# Side-chain swaps in a nanobody against a HAD family hydrolase

The target was a HAD family hydrolase from Bacillaceae.

Target sequence: MIKAIIFDFDGTIVDTETLWFKVFKEVLETEYSFNLQLEEFAKCIGTTDDVLYDYIDRHAGIPVDREGTKAKVHEKFHQLKDILVLREGIKELIYDMSERGLLLGVASSSARDWVEDYLEKFGIRKYFRSIKTKEDVEKVKPDPALYIKALEALKVKPDEAIAIEDSINGSIAALEAGVKCVVVPNDVTEFMTFHEKAYRYKMFSELPLDELL

Starting nanobody sequence: QVQLQESGGGLVQPGGSLRLSCAASGFTFSKTLMYWVRQAPEKGLEWVSTIISNGSKKYYKDSVKGRFTVSRDNAKNTLYLQMNSLKPEDAAQYYCAKLDDSSGLFMSFYDGFSYRGQGTQVTVSS

The predicted pose of the binder on its target:
């Protein structure tokens, strides 16, 4: 019997990856006349910055100022981050899960302040009994530690929980913790081939809750 | 261990000035992007300014451009924020910060500035 739902945050509750892509694309077009393709950007998710910059160096025809580009991308992202909204259907899903009496948690590779600030901004912080973030573990996703810590805090067994994810690294982390993983990709992560044991759905509103729970 | 210690906050009248300092240790300051961020009561962290490692490029939130100047002294491992023409909306706890470069591509940039000090309070009274 499922007693808990553990949500990923970035890319799942809030679509940060799409804004990141748009900002990178604009900066690279403006500074280097380089047209960053979404599929190539998506390949770099879960890797270091160097993988993306190595790709750009090979294709832009001039050396990329990595520190300057990083700073400019970060500047533009922060100028625009207030346009971030909840992914379509996620607030309704969180409310429905709470009304069913399920324990709700967050397991995020992001910093606590980032996660807490947006949960408060969107008025959904109150639904979550446990928030586990990068500060709570030595290794973030795909390491299972975030999910293990969330299970401990919620006092449930792995087979009593479902993870809601958007990414390969997140699905690996959940499955390695013994947690059934539902993946609802965003525009960036939809290009990925997920683990065969992950249950993939196109939209949160399409989740077969009676079958999953 | 990364350590950041902010100082120089205080109470000023609108239009006044303050100079914030941040003493850094536990990492190679001269090769690190540094940030100023702030937090007003019941608000999330707000990015204010960025300065690249050699100090040659500086970036500001639109609402502080022309009023705030970020600088660094790499020989002293110190970051500064000169704040002029202060407004009531500038009142906040101010932090210097660095990102955690060990995370994935964009997670450390957007994660609320994992490494920051205890902050220094800036109060702007009418």
């Amino acid at each position: 019997m499922i007693k808990a739902i553990i949500f990923d945050f970035d890319g799942t509750i809030v679509d940060t990856e799409t804004l990141w892509f748009k900002v990178f694309k604009e900066v690279l077009e403006t500074e280097y006349s380089f047209n960053l393709q979404l599929e190539e950007f998506a390949k770099c998710i879960g890797t270091t910055d160097d993988v993306l910059y190595d790709y750009i160096d090979r294709h832009a025809g001039i050396p990329v100022d990595r520190e300057g580009t990083k700073a400019k991308v970060h500047e533009k992202f922060h100028q625009l981050k207030d346009i971030l909204v909840l992914r379509e259907g996620i607030k309704e899903l969180i409310y429905d899960m709470s009304e069913r009496g399920l324990l709700l948690g967050v397991a995020s590779s992001s910093a606590r302040d980032w996660v807490e600030d947006y949960l408060e901004k969107f008025g959904i912080r109150k639904y979550f009994r446990s928030i586990k973030t990068k500060e709570d573990v030595e290794k973030v996703k795909p390491d299972p530690a975030l999910y293990i810590k969330a299970l401990e805090a919620l006092k449930v067994k792995p087979d009593e929980a479902i993870a809601i994810e958007d990414s390969i690294n997140g699905s690996i982390a959940a499955l390695e913790a013994g947690v059934k993983c539902v993946v609802v990709p965003n525009d960036v992560t939809e290009f990925m081939t997920f683990h065969e044991k992950a249950y993939r759905y196109k939209m949160f509103s399409e989740l077969p809750l009676d079958e999953l729970l | 261990q990364v350590q950041l210690q902010e100082s120089g906050g205080g109470l000023v009248q609108p239009g006044g000035s303050l100079r914030l300092s941040c003493a850094a240790s536990g990492f190679t300051f001269s090769k690190t992007l540094m940030y100023w961020v702030r937090q007003a009561p019941e608000k999330g962290l707000e990015w204010v300014s960025t300065i690249i490692s050699n100090g040659s490029k500086k970036y500001y939130k639109d609402s502080v451009k022309g009023r705030f100047t970020v600088s660094r002294d790499n020989a002293k491992n110190t970051l500064y924020l000169q704040m002029n023409s202060l407004k009531p909306e500038d009142a906040a706890q101010y932090y210097c910060a660095k990102l955690d470069d060990s995370s994935g591509l964009f997670m450390s940039f957007y994660d609320g500035f994992s490494y920051r000090g205890q902050g220094t309070q800036v109060t702007v009274s009418s």

All structures and binding effects described here were computed, and none was measured.

## Tyr59Lys and Phe106Pro

In the starting design, the first incumbent, Tyr59 in CDR2 lay against the target's helical Ala71, Lys72 and Glu75, while Phe106 in CDR3 touched target Phe41 and Ile45. Swapping them for lysine and proline decreased predicted affinity sharply.

No reliable binding pose emerged, so contacts could not explain the loss. Proline restricts the backbone and lacks an amide hydrogen, which may have distorted CDR3, but either swap could have contributed.

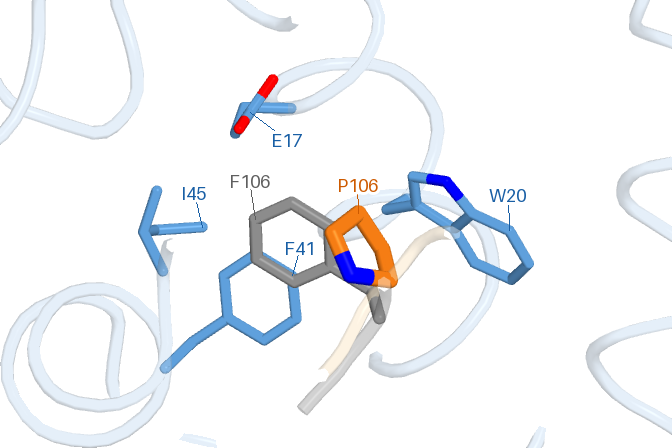
Phe106Pro is shown with the old side chain in gray, the new one in orange, and target Glu17, Trp20, Phe41 and Ile45 in blue. Here and below, any dashes link polar atoms that lie close in one sampled model; the text follows the consensus of the predictions, so the two can differ.

## Phe109Asn and Phe113Gln

Two CDR3 rings became polar amides: Phe109, which touched target Trp20, Lys70 and His74, and Phe113, which rested on target His74 and His78. Predicted affinity decreased.

The nanobody shifted, and both amides only grazed the target. Binder Met107 left target Ser109, and binder Asp111 lost its salt bridge to target Lys134. Losing aromatic packing on the histidines may have unseated the loop.

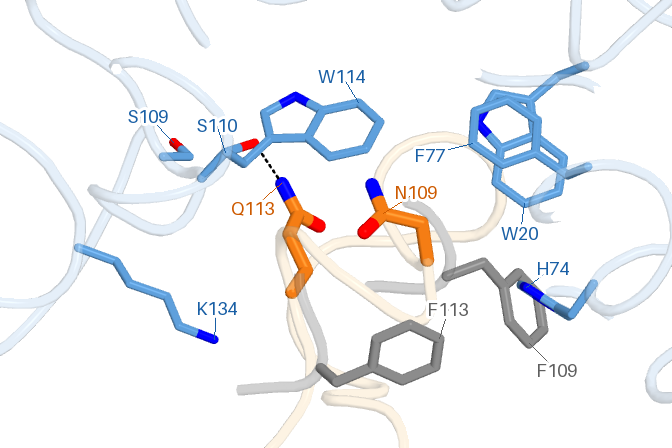
Phe109Asn and Phe113Gln appear with target Trp20, His74, Phe77, Trp114 and Lys134.

## Leu105Thr and Phe106Leu

This variant put threonine and leucine at adjacent CDR3 positions. Leu105 had touched target Asp49 and Leu52 and made a backbone hydrogen bond to target Thr47; Phe106 had met target Phe41 and Ile45. Predicted affinity held about level, and the incumbent stayed.

Thr105 leaned on target Thr47, while Leu106 took over the backbone bond and nestled among target Phe24, Phe41, Cys44 and Leu52. This hydrophobic patch apparently accepted an aliphatic side chain.

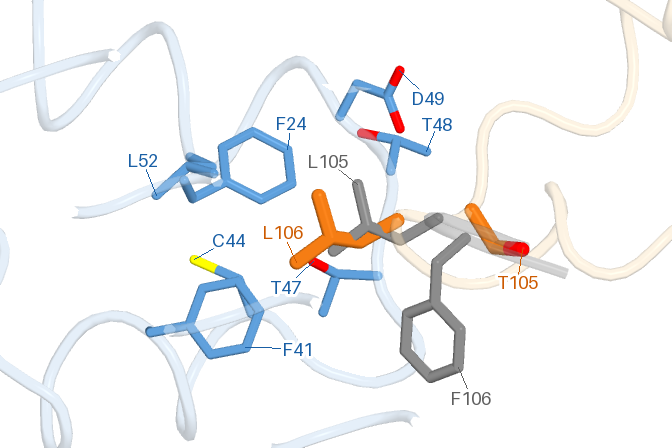
Leu105Thr and Phe106Leu are shown near target Phe24, Phe41, Cys44, Thr47 and Leu52, with the old binder laid onto the new pose.

## Ile52Thr and Phe106Leu

Ile52 in CDR2, which touched target Glu67, became threonine, and leucine again replaced Phe106 beside target Phe41 and Ile45. There was little change in predicted affinity, and neither swap was kept.

Thr52 still met target Glu67, and Leu106 touched target Glu17, Trp20 and Ile45. Threonine shares isoleucine's branching near the backbone, which probably helped preserve the fit.

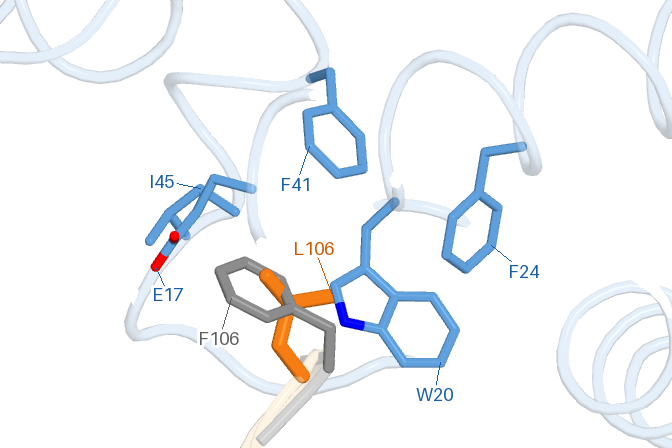
Phe106Leu is drawn with target Glu17, Trp20, Phe24, Phe41 and Ile45.

## Tyr110Asp and Gly112Ala

In CDR3, aspartate replaced Tyr110, which had packed against and hydrogen-bonded to target Trp20. Alanine replaced Gly112, which had skimmed target Asp113 and Trp114. The pair decreased predicted affinity.

Asp110 touched target Trp114 but sat close to target Asp10, and Ala112 found no lasting partner. Repulsion between the acids and loss of the ring were plausible causes, although glycine's flexibility may also have mattered.

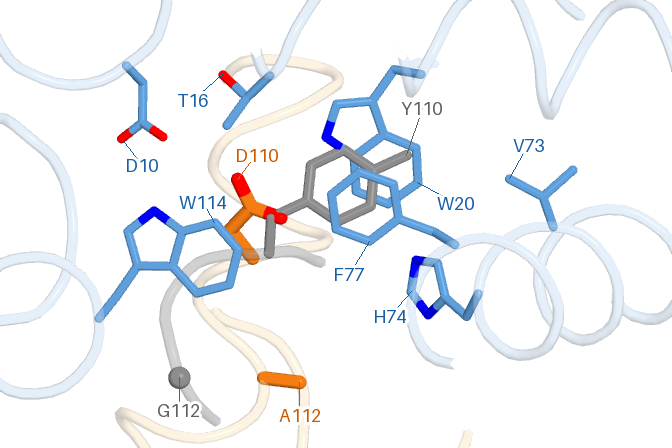
Tyr110Asp and Gly112Ala appear with target Asp10, Trp20, His74, Phe77 and Trp114.

## Lys57Ser and Phe106Leu

Lys57 in CDR2, which formed a salt bridge with target Asp65, became serine, while Phe106, on target Phe41 and Ile45, became leucine. Predicted affinity was essentially unchanged, leaving the incumbent in place.

Ser57 made no stable contact. Leu106 kept both partners and added target Trp20, and binder Leu105 gained a backbone hydrogen bond to target Asp49. The salt bridge may have been worth little, as is common when water competes, or the new contacts offset its loss.

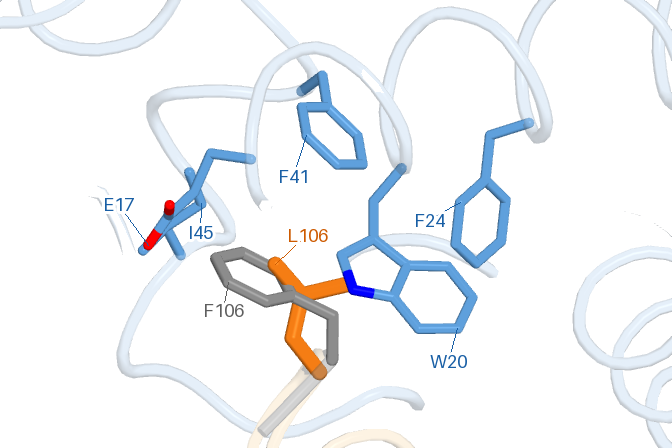
Phe106Leu is shown beside target Glu17, Trp20, Phe24, Phe41 and Ile45.

## Leu99Tyr and Phe109Val

Within CDR3, Leu99, which brushed target His74, grew to tyrosine, and Phe109, on target Trp20, Lys70 and His74, shrank to valine. The variant roughly matched the incumbent in predicted affinity and was not adopted.

Tyr99 pressed against target His74 and hydrogen-bonded to Asp49, while Val109 touched target Trp20, His74 and Phe77. A ring at binder position 109 seemed dispensable, though the tyrosine may have compensated.

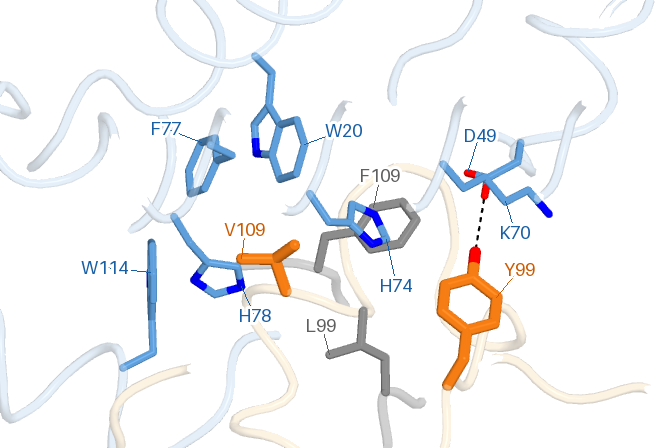
Leu99Tyr and Phe109Val appear with target Trp20, Asp49, Lys70, His74 and Phe77.

## Tyr59Ala and Phe109Gly

Alanine replaced Tyr59, which covered target Ala71, Lys72 and Glu75, and glycine replaced Phe109, which met target Trp20, Lys70 and His74. Predicted affinity hardly moved, and the incumbent remained.

Ala59 retained only target Glu75, and Gly109 made glancing contacts. Elsewhere, binder Lys65 gained a salt bridge to target Glu75, and binder Tyr110 hydrogen-bonded to target His78. Neither removed ring looked essential, perhaps because the interface could rearrange.

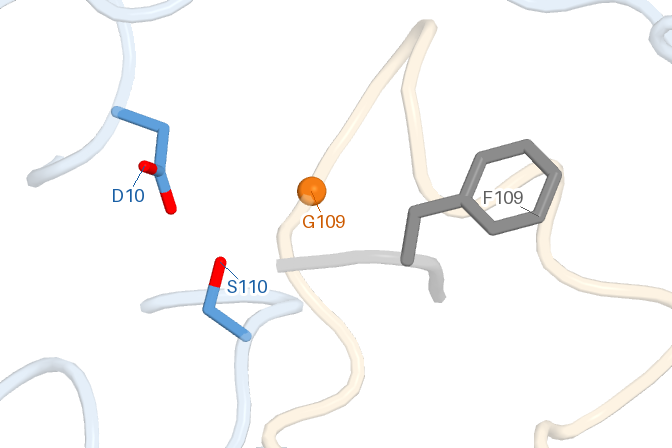
Phe109Gly is drawn near target Asp10 and Ser110, with the old binder laid onto the new pose.

## Leu33Arg and Tyr110Phe

Leu33 in CDR1, which lay against target Glu67 and Lys70, became arginine. Tyr110, packed on and hydrogen-bonded to target Trp20, became phenylalanine. A large decrease in predicted affinity followed.

The variant could not be placed with confidence, leaving the cause uncertain. A long cation near target Lys70 could have been unfavorable, as could removal of the tyrosine hydroxyl.

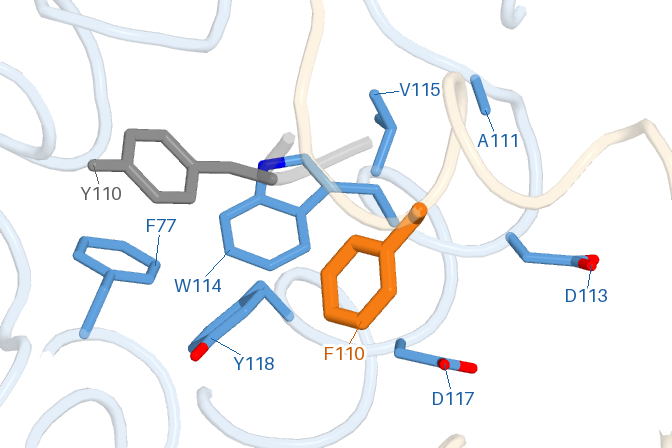
Tyr110Phe is shown near target Phe77, Asp113, Trp114 and Tyr118, with the variant laid onto the earlier design's pose.

## Ser53Thr and Met107Ile

Threonine replaced CDR2 Ser53, which hydrogen-bonded to target Glu67 through both backbone and side chain. Isoleucine replaced CDR3 Met107, which touched target Ser109. Predicted affinity decreased relative to the incumbent.

Thr53 kept the side-chain bond but lost the backbone one, and Ile107 had no consistent contact. CDR3 also lost contacts with target Trp20, His74 and Lys134. Both new residues branch near the backbone, so either may have strained its loop.

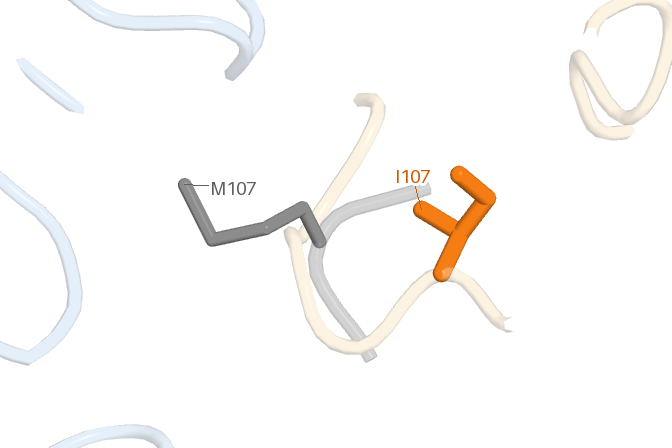
Met107Ile is shown with the old binder laid onto the new pose and no target residue close enough to draw.

## Leu33Ile and Ile52Tyr

Leu33 became isoleucine and Ile52 became tyrosine. Both had flanked target Glu67, with Leu33 also reaching target Lys70. Predicted affinity decreased steeply.

The model gave no dependable pose. Tyrosine may have been too bulky to sit between CDR2 and the target helix, but that swap was not tested alone.

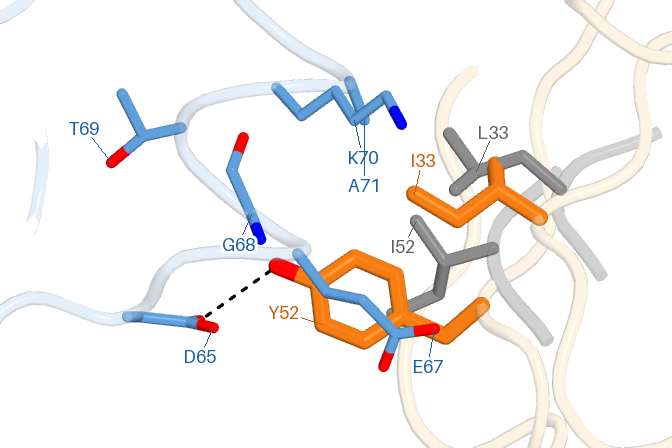
Leu33Ile and Ile52Tyr appear with target Asp65, Glu67, Gly68, Lys70 and Ala71.

## Met107Gly and Asp111Gly

Glycine replaced two CDR3 residues: Met107, which touched target Ser109, and Asp111, which formed a salt bridge with target Lys134. Predicted affinity increased, and this variant became the incumbent.

Gly107 had no steady partner, and Gly111 only skimmed target Ala111 and Lys134, so direct contacts did not explain the gain. Glycine permits backbone angles that other residues resist, and may have let CDR3 settle more comfortably.

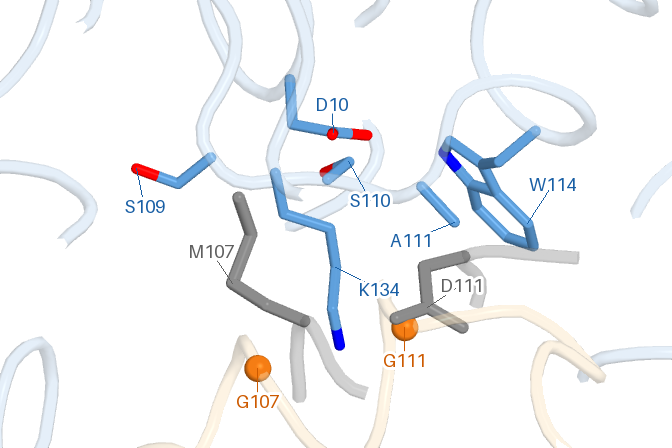
Met107Gly and Asp111Gly are drawn with target Ser109, Ser110, Ala111 and Lys134.

## Leu105Gln and Phe109His

In the new incumbent, Leu105 touched target Cys44, Asp49 and Leu52 and bonded to the Thr47 backbone, while Phe109 met target Trp20 and Phe24. Swapping them for glutamine and histidine increased predicted affinity, and both swaps were carried forward.

Gln105 lightly touched a region including target Thr47, Lys141 and Asn169, and His109 grazed target Ser109 and Lys134. Binder Phe106 gained packing on target Phe24 and Cys44, while the framework gained a contact with target Asp113 and lost those with Gln79. The polar replacements may have suited their new surroundings while leaving Phe106 more of the hydrophobic patch.

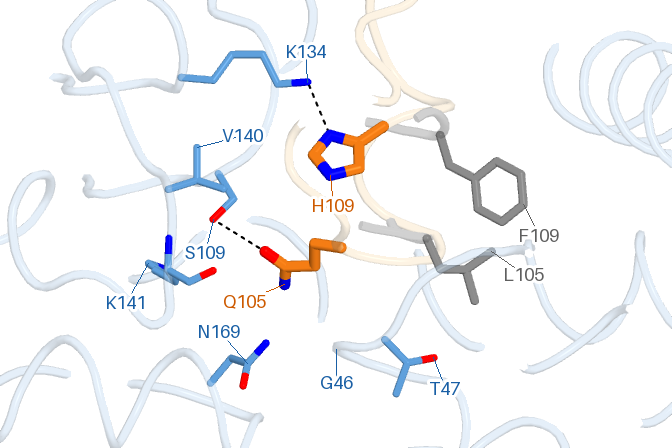
Leu105Gln and Phe109His appear with target Thr47, Ser109, Lys134, Lys141 and Asn169.

## Leu99Phe and Gln105Tyr

Leu99, now resting on target His74, became phenylalanine, and Gln105, loosely placed near target Lys141 and Asn169, became tyrosine. The result was a large decrease in predicted affinity.

Phe99 touched target Trp20 and His74, while Tyr105 merely brushed the target loop from Ile45 to Thr47. Framework Leu45 left target Asp113 and Asp117 for His78, and binder Tyr59 lost target Glu75. The added bulk may have displaced the nanobody. Tyrosine had been tolerated at position 99 in another background, casting somewhat more suspicion on Tyr105.

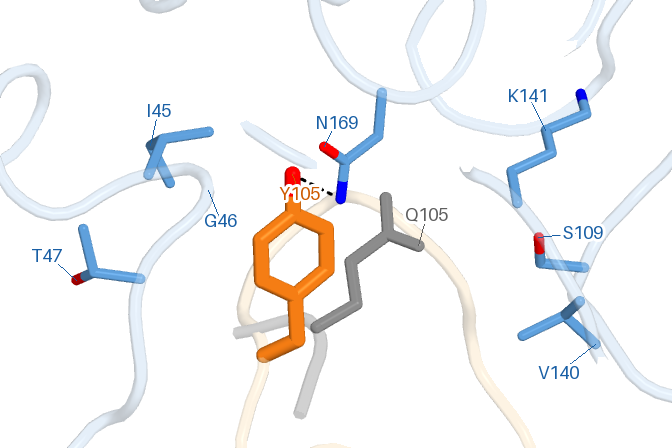
Gln105Tyr is shown with target Ile45, Gly46, Thr47, Lys141 and Asn169.

## Tyr35Leu and Phe106Asp

Leucine replaced CDR1 Tyr35, which lay on target His74. Aspartate replaced Phe106, which sat among target Phe24, Phe41, Cys44, Ile45, Asp49 and Leu52 and bonded to the Thr47 backbone. Predicted affinity stayed about the same, and the incumbent was retained.

Leu35 scarcely reached target His74, and Asp106 made no lasting contact. Binder His109 now met target Phe41, and binder Leu99 reached target Lys70. Such rearrangement may have compensated, though the contacts did not fully explain why losing so much packing cost so little.

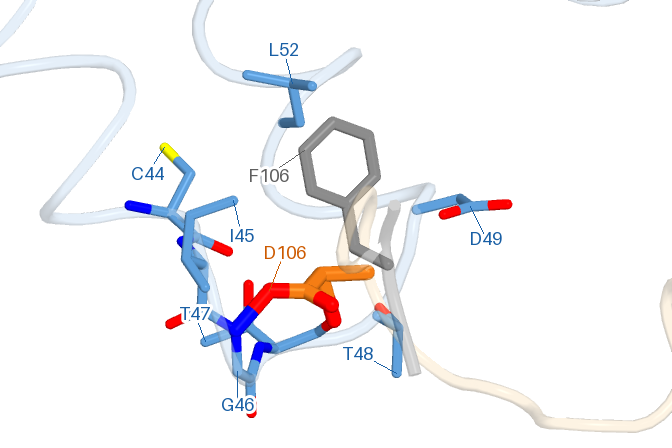
Phe106Asp is drawn with target Cys44, Ile45, Thr47, Asp49 and Leu52.

## Ser53His and Phe113Leu

Ser53, hydrogen-bonded to target Glu67, became histidine. Phe113, which lay on target His74 and His78 and made a backbone hydrogen bond to target Asp113, became leucine. Predicted affinity decreased greatly.

His53 preserved the bonds to target Glu67, but Leu113 lost steady contact. Binder Leu45 and Ser114 also lost contacts with target Asp113 and Glu135, respectively. The missing ring was the likelier cause, since leucine offers histidines no flat aromatic face, though His53 could not be excluded.

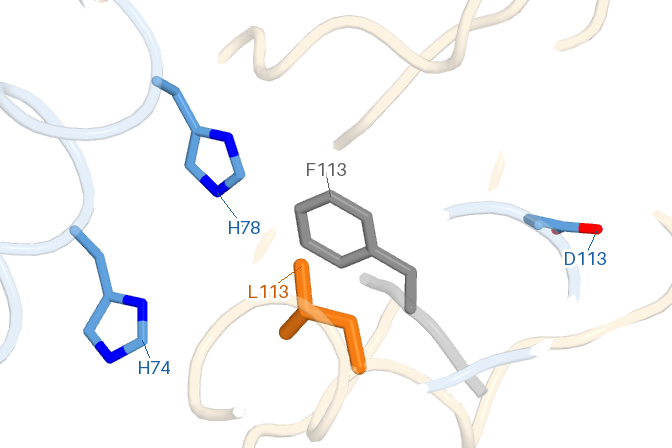
Phe113Leu appears with target His74, His78 and Asp113.

## Leu33Ile and Leu99Ser

Isoleucine replaced Leu33, which touched target Glu67 and Lys70, and serine replaced Leu99, which touched target His74. With this pair predicted affinity increased, making it the incumbent.

Ile33 kept only target Glu67, and Ser99 had no regular target partner, but binder Phe106 gained a backbone hydrogen bond to target Gly46. Less bulk at the base of CDR3 may have helped the loop seat, although the swaps were not separated. The result also suggested that Tyr52 had been the main problem when paired with Ile33.

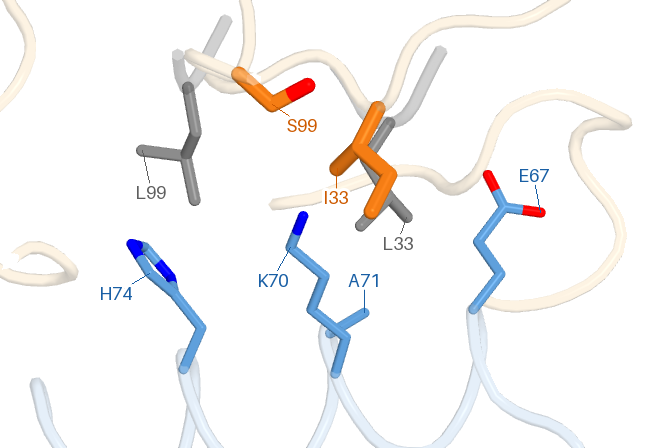
Leu33Ile and Leu99Ser are shown with target Glu67, Lys70, Ala71 and His74.

## Ile52Thr and Phe113Tyr

Ile52, against target Glu67, became threonine, and Phe113, against target His74 and His78, became tyrosine. No clear change in predicted affinity resulted, so neither swap was kept.

Thr52 only grazed target Glu67 and Ala71. Tyr113 preserved the ring packing and hydrogen-bonded to both histidines, but other contacts disappeared, including binder Phe106's bond to target Gly46. Gains and losses probably balanced.

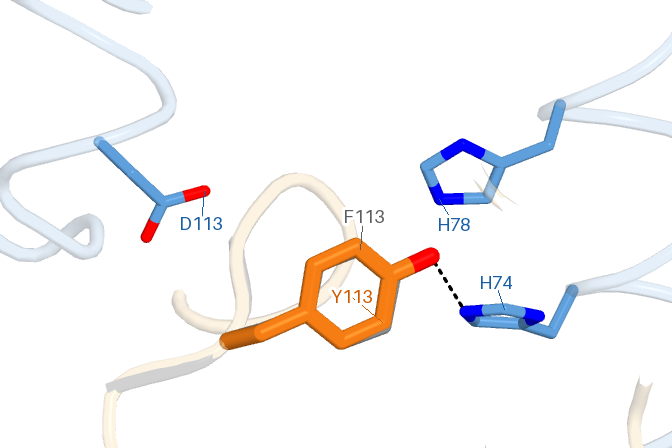
Phe113Tyr is drawn with target His74, His78 and Asp113.

## Leu33Ile, Leu99Ser, Leu105Gln, Met107Gly, Phe109His and Asp111Gly together

The best design carried these six swaps, with a large increase in predicted affinity over the start and a confidently modelled interface.

Final sequence: QVQLQESGGGLVQPGGSLRLSCAASGFTFSKTIMYWVRQAPEKGLEWVSTIISNGSKKYYKDSVKGRFTVSRDNAKNTLYLQMNSLKPEDAAQYYCAKSDDSSGQFGSHYGGFSYRGQGTQVTVSS

In this model, binder Gln105 hydrogen-bonded to target Asn169 and the Lys141 backbone, and the backbone of binder Gly111 bonded to target His78. Binder Asp100 and Asp101 formed salt bridges with target Lys134 and Lys70, respectively.

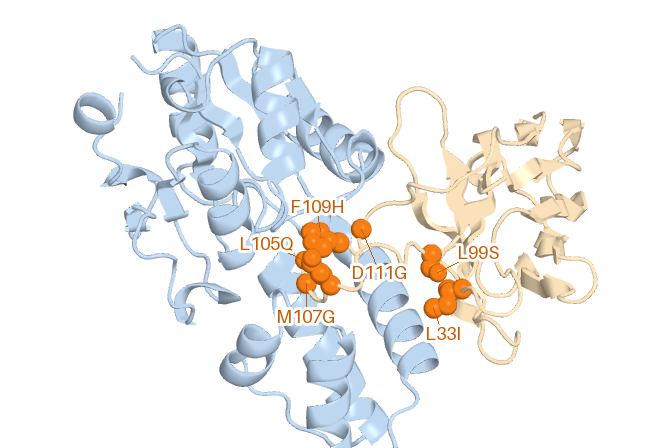
The whole final complex shows the target in pale blue, the binder in pale orange and the side chains that differ from the start as orange spheres.

## What this target wants from a binder

The predictions favored an aromatic residue, phenylalanine or tyrosine, at binder position 113 against target His74 and His78, and retention of binder Tyr110 near target Trp20. Around target Glu67 they favored modestly sized side chains: Ile33, Ile52 and a hydrogen-bonding Ser53. Framework Leu45, Trp47 and Arg116 also contacted the target but were never varied.

Elsewhere in CDR3, the favored combination was small or polar: serine at 99, glutamine at 105, histidine at 109 and glycine at 107 and 111. Binder Phe106 filled the hydrophobic patch around target Phe41, yet variants with leucine or even aspartate there held their predicted affinity.

The predictions argued against arginine at binder position 33, tyrosine at 52 or 105, proline at 106, replacing Ser53 or Tyr110, and removing the ring at 113. Every variant carried two swaps, so each of these preferences remained an inference from paired changes.